# A minibinder against a Deinococcus PqqD family protein

The target was a PqqD family protein from Deinococcus. Its site comprised a group of β-strands, their adjoining loops and a neighbouring helical surface.

Target sequence: MNQKYEVNPDVLVTDLDDELALLDPHTSRMYTLNAVGRAIWQALRVGGKREDQLVQVVTQEFDVAASQAQADIRTLLGDLDREGLVRRV

Starting 64-residue minibinder: MAKKVKFKFEVIVILGPGSAYDIRIDGYAYESDDDIDVEVDVDDEKIRRAAERLVKRLIKKLLQ

Here is the predicted structure of the unmutated complex.
């Protein structure tokens, strides 16, 4: 089963150059994402995405091997899901 | 300045996939000339600016 993720629409965001800052108004926690994480977040804002779709986004924009992108995306999505910043759909 | 509200935020910084750590920040939000000013007590200017922008948006949203 291909799991999709989408961003939690309540999260407030602002740019930090090529990075991103997030604020969850429900927990009062603030987060930053580096350039790769920002690209992933922006892709998810457009609509729900599977991991393989995000791998394509990352490998098209950054000089990184697909296997490394897959591992990094899985880790980041796990972290974001654990914090309530994304949800499985 | 008519009102001053103290707030406190925990900041978790994710610098890349799989990285996070907590930074505690304090600050004040207050009304000034029909706007909301936010002052954040943190040394890192990048984090301070981000927090000020995000908290200001949150407060404005709550007042709607």

Every structure and binding verdict here came from prediction, not measurement. A script chose the substitutions, and each candidate was compared with the current lead, which it replaced only if predicted to be better.

## The binder's first strand, helix and loop

The first candidate combined V13I and K46Y, and the predicted verdict was detrimental. In the binder's first strand, Val13 had only grazed target Thr32, while helix residue Lys46 had rested on target Leu16 and formed a salt bridge with Glu19. Losing that charge may have mattered, but the candidate could not be placed reliably, and neither substitution was isolated.

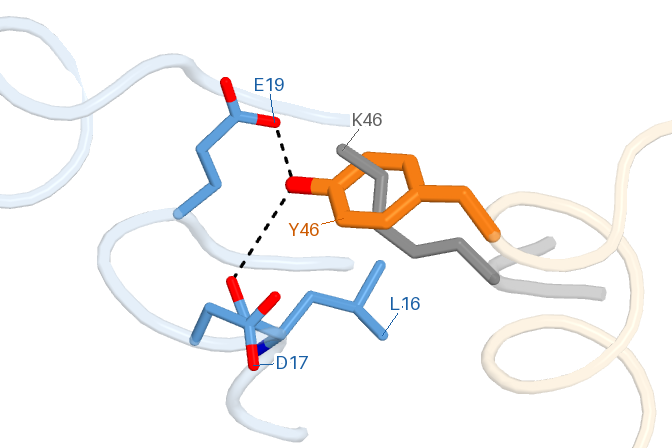
K46Y beside target Leu16, Asp17 and Glu19, with the old side chain gray, the new one orange and target residues blue. These views use one predicted model apiece and draw its polar contacts as dashes; the text goes by what most predictions agree on, which may be fewer bonds.

For E10T with I14L, the model indicated essentially unaltered binding. Binder Thr10 kept the backbone hydrogen bond to target Met30, but lost the glutamate's backbone bond to Ser28 and salt bridge to Arg29. Binder Leu14, like isoleucine, lay against target Tyr31 and Leu33 and paired with the Thr32 backbone. Such a neutral pair could have concealed opposing effects.

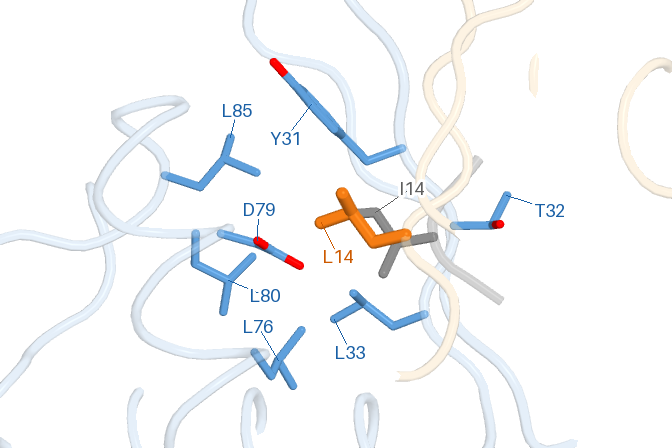
I14L among target Tyr31, Thr32, Leu33, Leu76 and Leu80.

Per the model, P17N probably did not alter affinity. Binder loop residue Pro17 had leaned on target Asp72, whereas asparagine only brushed Asn34, Asp72 and Thr75. The proline's contact thus seemed dispensable, although a new contact between binder Ala50 and target Met30 may have compensated.

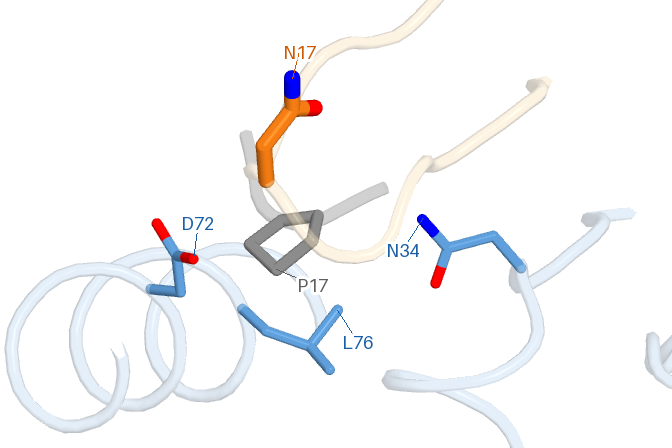
P17N near target Asn34, Asp72 and Leu76.

## The surface around target Met30

The computed verdict on F9L was strongly beneficial, and this candidate became the current lead. Binder Phe9 had lain against target Leu23 and Ser28; leucine instead met Met30, which binder Val11 and Ala51 also contacted. The smaller, more flexible hydrophobic side chain plausibly fitted this cluster better than a rigid ring. Elsewhere, binder Pro17 gained contact with target Thr75, and binder Lys46 left target Leu16.

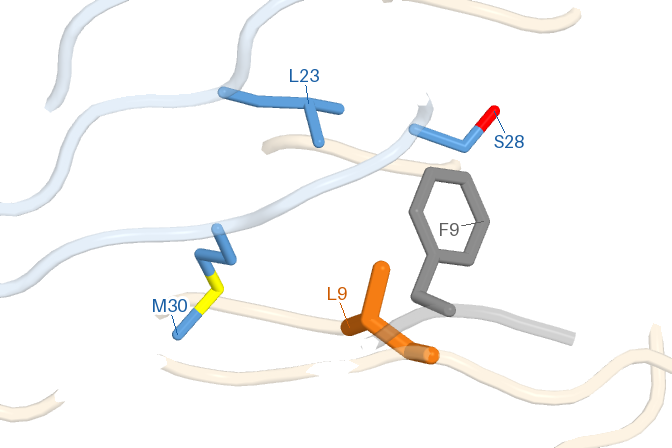
F9L beside target Leu23, Ser28 and Met30.

For L54N, the model indicated severely impaired binding. From the binder's helix, Leu54 had nestled among target Leu12, Val13, Thr14, Ala21, Leu22, Leu23 and Met30. With asparagine, no dependable bound arrangement emerged, presumably because a polar amide was costly to bury in this largely nonpolar patch.

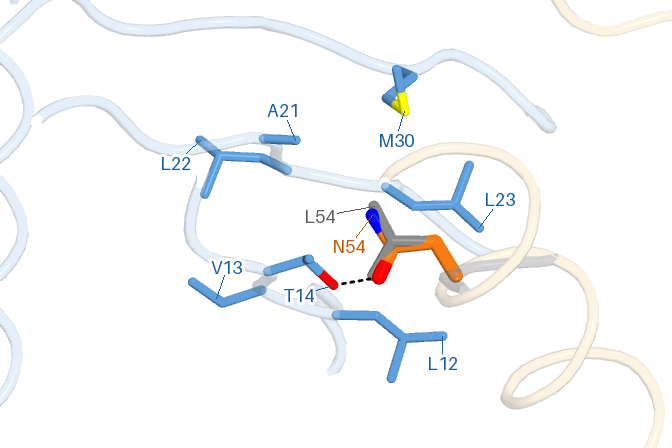
L54N amid target Leu12, Val13, Thr14, Ala21, Leu22, Leu23 and Met30.

According to the model, L9I with K61H probably lowered affinity. Binder Ile9 only skimmed target Leu23, Ser28 and Met30, losing leucine's close fit against the methionine. In the binder's helix, His61 gave up lysine's faint contact with target Leu12. Branching next to the backbone may have suited position 9 poorly, though the two effects were not separated.

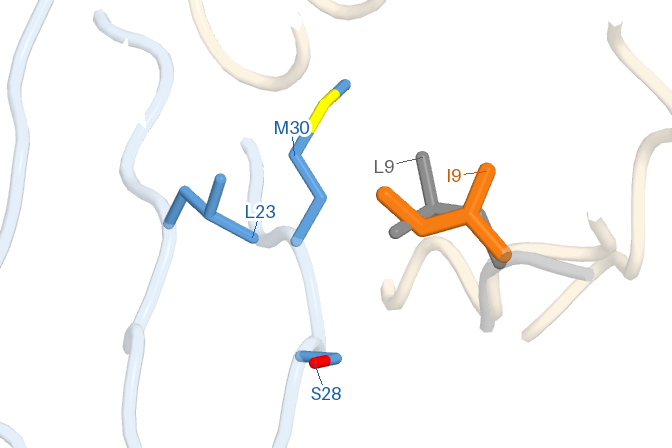
L9I beside target Leu23, Ser28 and Met30.

## Along the paired strands

The predicted verdict on I14T with L15K was detrimental. Binder Thr14 hydrogen-bonded to target Thr32 but lost isoleucine's packing against Leu33, and binder Lys15 lacked leucine's backbone bond to target Asn34. Polar side chains apparently served this stretch less well, although either substitution could have been responsible.

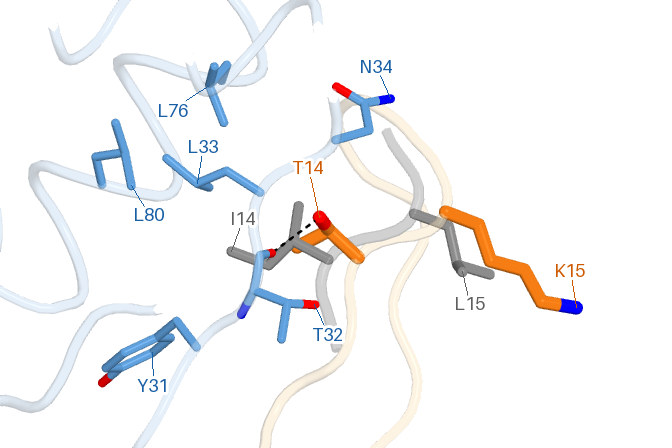
I14T and L15K near target Tyr31, Thr32, Leu33 and Asn34.

The model's output for E10P was greatly impaired binding. Binder Glu10 had formed a salt bridge with target Arg29 and a backbone bond with Met30; proline merely grazed Ser28. Lacking an amide hydrogen and restricting backbone shape, proline likely disrupted the pairing between the two proteins' strands. More distant contacts with target Asn34, Thr75 and Asp79 also disappeared.

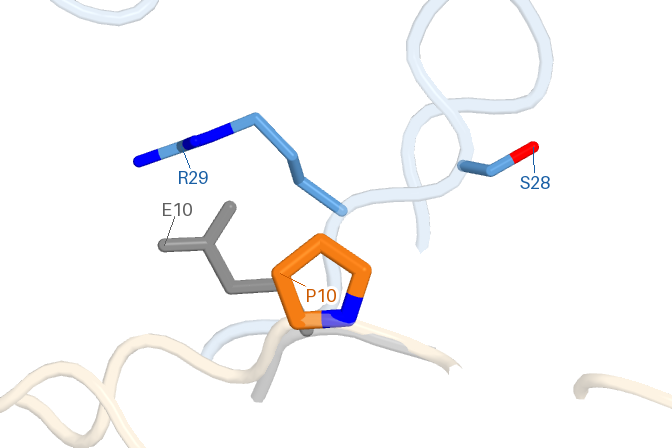
E10P beside target Ser28 and Arg29.

Per the model, I14L alone probably lowered affinity sharply. Binder Leu14 kept the contacts with target Thr32 and Leu33 and added Tyr31, while binder Ala51 lost target Met30. These contacts did not readily explain so large a decline. The earlier neutral result had come in a different setting, with Phe9 and Thr10 in the binder.

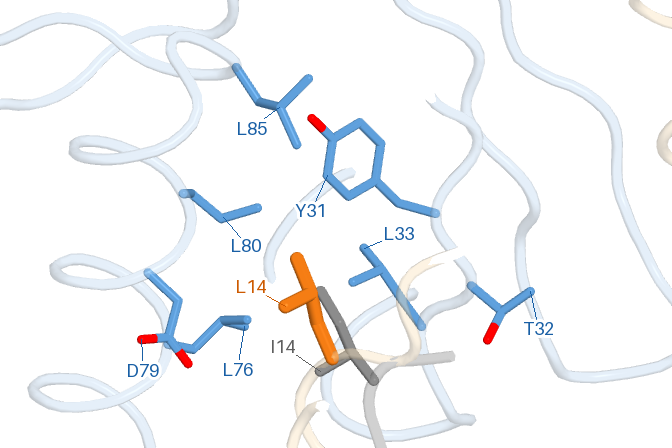
I14L with target Tyr31, Thr32, Leu33, Asp79 and Leu85.

The computed verdict on V13G was strongly detrimental. Both valine and glycine made only glancing contact with target Thr32, yet binder Ile12 and Ile14 lost their backbone bonds to that residue, despite new contacts on either side. Valine favors β-strands and glycine is very flexible, so Val13 probably held its neighbours in position.

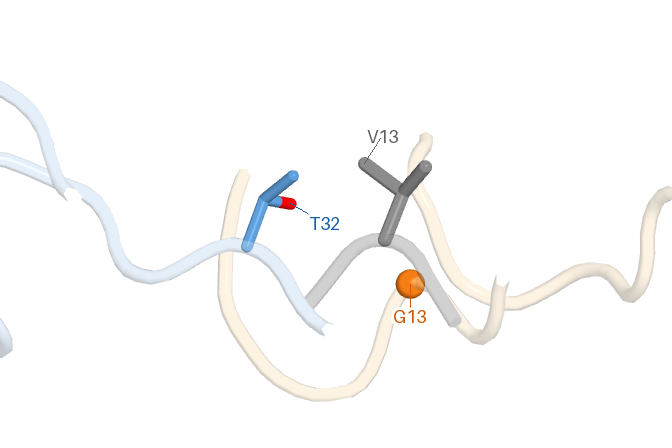
V13G beside target Thr32.

For I14L with G18I, the model indicated much weaker binding. Binder Leu14 again kept target Thr32 and Leu33 and added Tyr31. In the binder's loop, Ile18 found no lasting partner, whereas the glycine backbone had bonded to target Asp79. Bulk may have hindered the loop, but I14L alone had already fared very poorly.

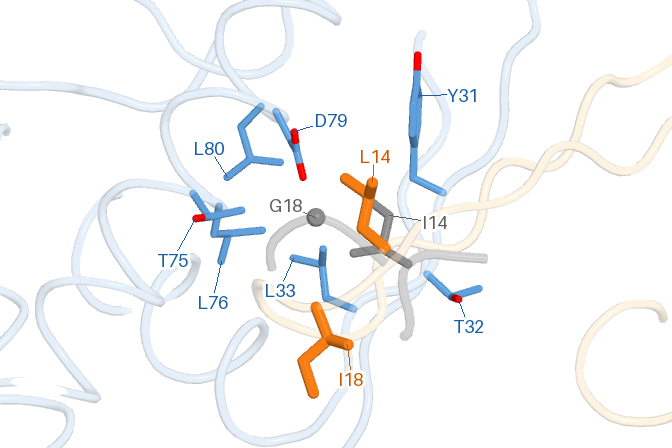
I14L and G18I near target Tyr31, Leu33, Thr75 and Asp79.

## Where the strand and helix met the target's sheet

According to the model, L9D probably lowered affinity greatly. Binder Leu9 had rested against target Met30, and the aspartate candidate had no trustworthy placement. A short, charged side chain would be expected to lose that packing and resist burial beside methionine.

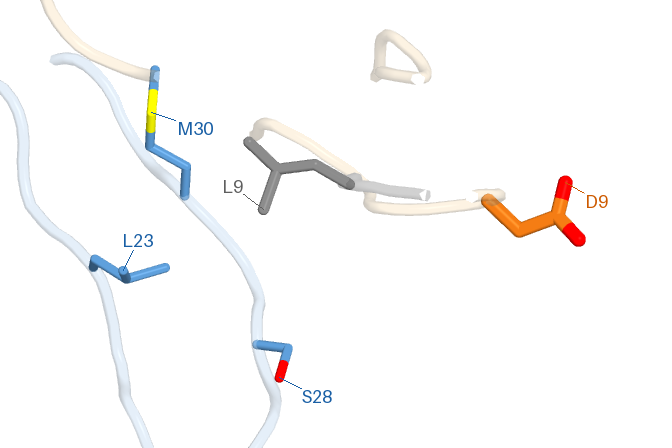
L9D laid onto the earlier design's pose, near target Leu23, Ser28 and Met30.

The predicted verdict on A51P was strongly detrimental. Binder Ala51 had sat against target Met30, while the proline candidate yielded no reliable complex. Proline interrupts helical hydrogen bonding, so it probably distorted the binder helix that also presented Leu54.

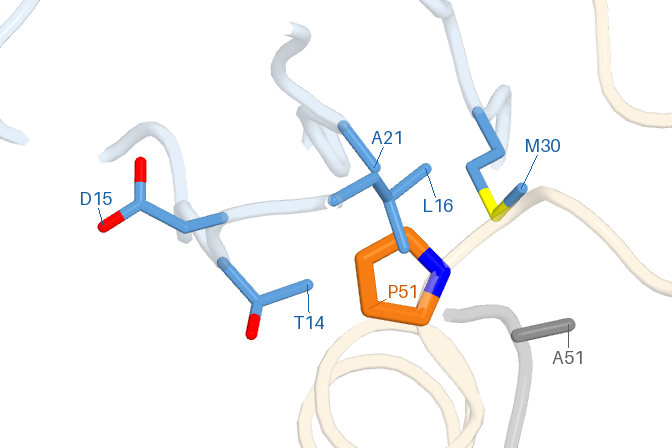
A51P laid onto the earlier design's pose, near target Thr14, Leu16, Ala21 and Met30.

The model's output for I14L with L58K was severely impaired binding. Binder Leu14 added contacts with target Tyr31 and Asp79, and binder Lys58 kept leucine's packing against target Leu23 and Pro25 while adding a hydrogen bond to Ser28. However, the binder's loop lost contacts with target Asp72 and Asp79. With I14L present, lysine's own effect remained unknown.

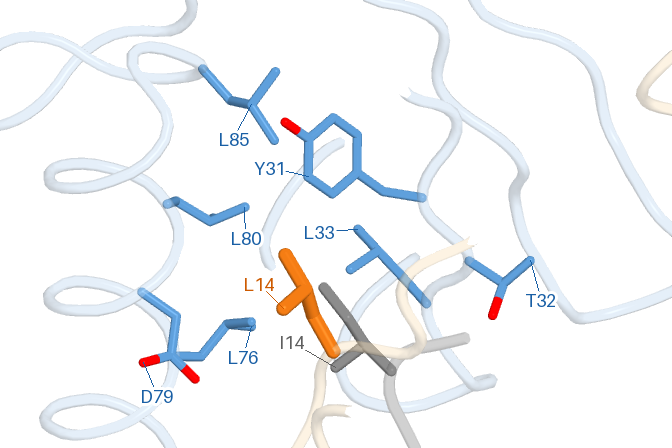
I14L among target Tyr31, Leu33, Leu76, Asp79 and Leu80.

## The loop facing the target's helix

Per the model, P17Y with G18Y probably lowered affinity substantially. Binder Tyr17 exchanged proline's contacts with target Asp72 and Thr75 for packing and a hydrogen bond at Leu76. Binder Tyr18 lay against target Asn34, without glycine's bond to Asp79. Binder Ile12 and Leu15 also lost backbone bonds to the target, suggesting that accommodating two large rings disturbed the adjoining strand.

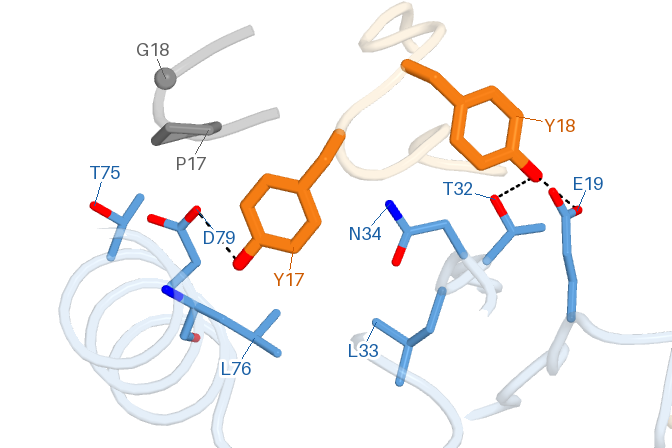
P17Y and G18Y near target Asn34, Thr75, Leu76 and Asp79, with the old binder laid onto the new pose.

## Around target Arg29 and Tyr31

The computed verdict on E10T with D22E was beneficial, and both joined F9L in the current lead. Binder Thr10 kept the backbone bond to target Met30 but gave up the packing and salt bridge with Arg29. On the binder's second strand, Glu22 just reached target Arg29, where aspartate had made no persistent contact. Threonine's preference for strands or glutamate's longer reach may have helped, but neither substitution was tested alone.

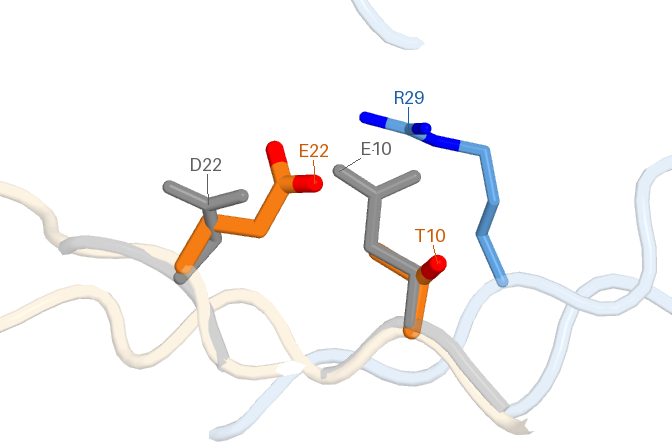
E10T and D22E around target Arg29.

For T10L with I12D, the model indicated greatly impaired binding. Binder Leu10 lost threonine's backbone bond to target Met30. Binder Asp12 gained a salt bridge with target Arg29 but lost isoleucine's packing against Tyr31 and backbone bond to Thr32, and binder Leu9 slipped off target Met30. The new charge pair apparently could not replace the lost strand pairing and nonpolar contact.

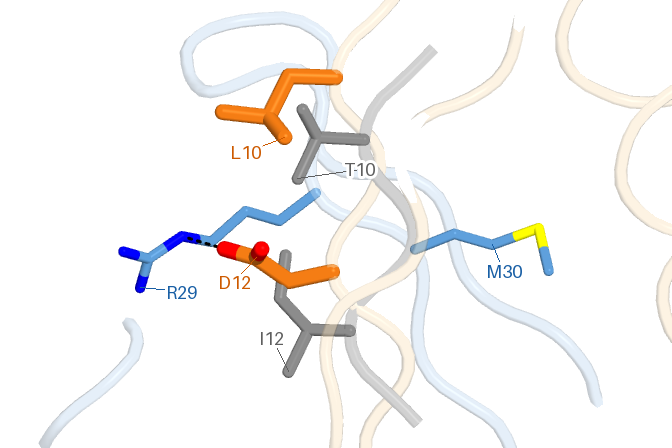
I12D and T10L near target Arg29 and Met30, with the old binder laid onto the new pose.

According to the model, L9V with I14L probably lowered affinity sharply. Binder Val9 only brushed target Ser28 and Met30, seemingly too short to pack as leucine had. Binder Leu14 kept target Thr32 and Leu33 but lost Tyr31, and binder Leu15 lost its bond to target Asn34. Either substitution could have contributed.

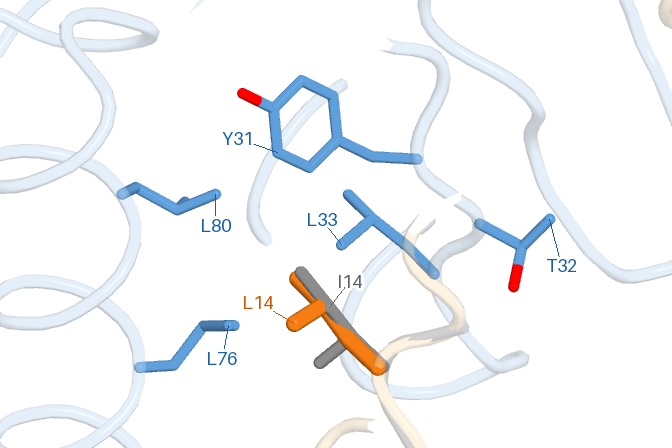
I14L beside target Tyr31, Thr32, Leu33, Leu76 and Leu80.

## The whole interface

The best design carried F9L, E10T and D22E. It was predicted to bind far better than the starting design, and its interface was modelled with confidence.

Final sequence: MAKKVKFKLTVIVILGPGSAYEIRIDGYAYESDDDIDVEVDVDDEKIRRAAERLVKRLIKKLLQ

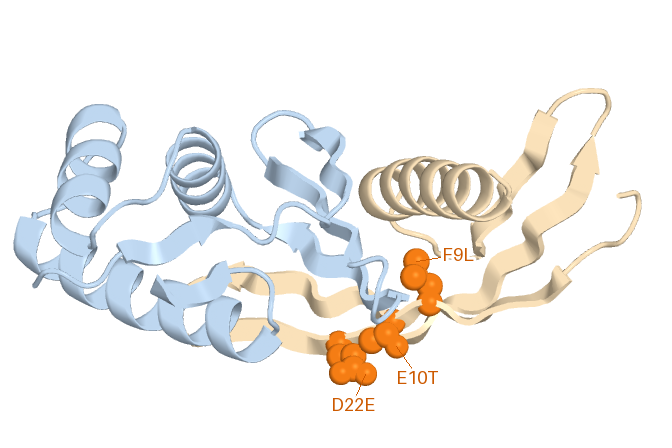
The final complex, with the target pale blue, the binder pale orange and the side chains changed by F9L, E10T and D22E as orange spheres.

The predictions favored a binder strand whose backbone, at positions 10, 12 and 14, paired with target Met30 and Thr32. Along it they favored nonpolar side chains of particular shapes: binder Leu9 beside Val11 against target Met30, and binder Ile12 and Ile14 across target Arg29, Tyr31 and Leu33. Strand-forming residues suited the intervening positions, with valine at 13 and, in company with Glu22, threonine at 10.

On the binder's helix, the favored design placed hydrophobic Leu54 in the central patch, with small Ala51 and nonpolar Leu58 nearby. Binder Lys46, Arg53 and Arg57 supplied polar contacts to target Glu19 and the backbones of Asp15 and Val13. The binder's loop tolerated asparagine at 17 in the starting design and retained glycine at 18, facing target Asp79.

The predictions disfavored aspartate at binder position 9, asparagine at 54, proline at 10 or 51, glycine at 13 and paired tyrosines in the loop. Even leucine at 14 was disfavored in every candidate built on a Leu9 lead. Overall, they favored intact strand pairing and closely fitted nonpolar side chains over polar contacts gained at their expense.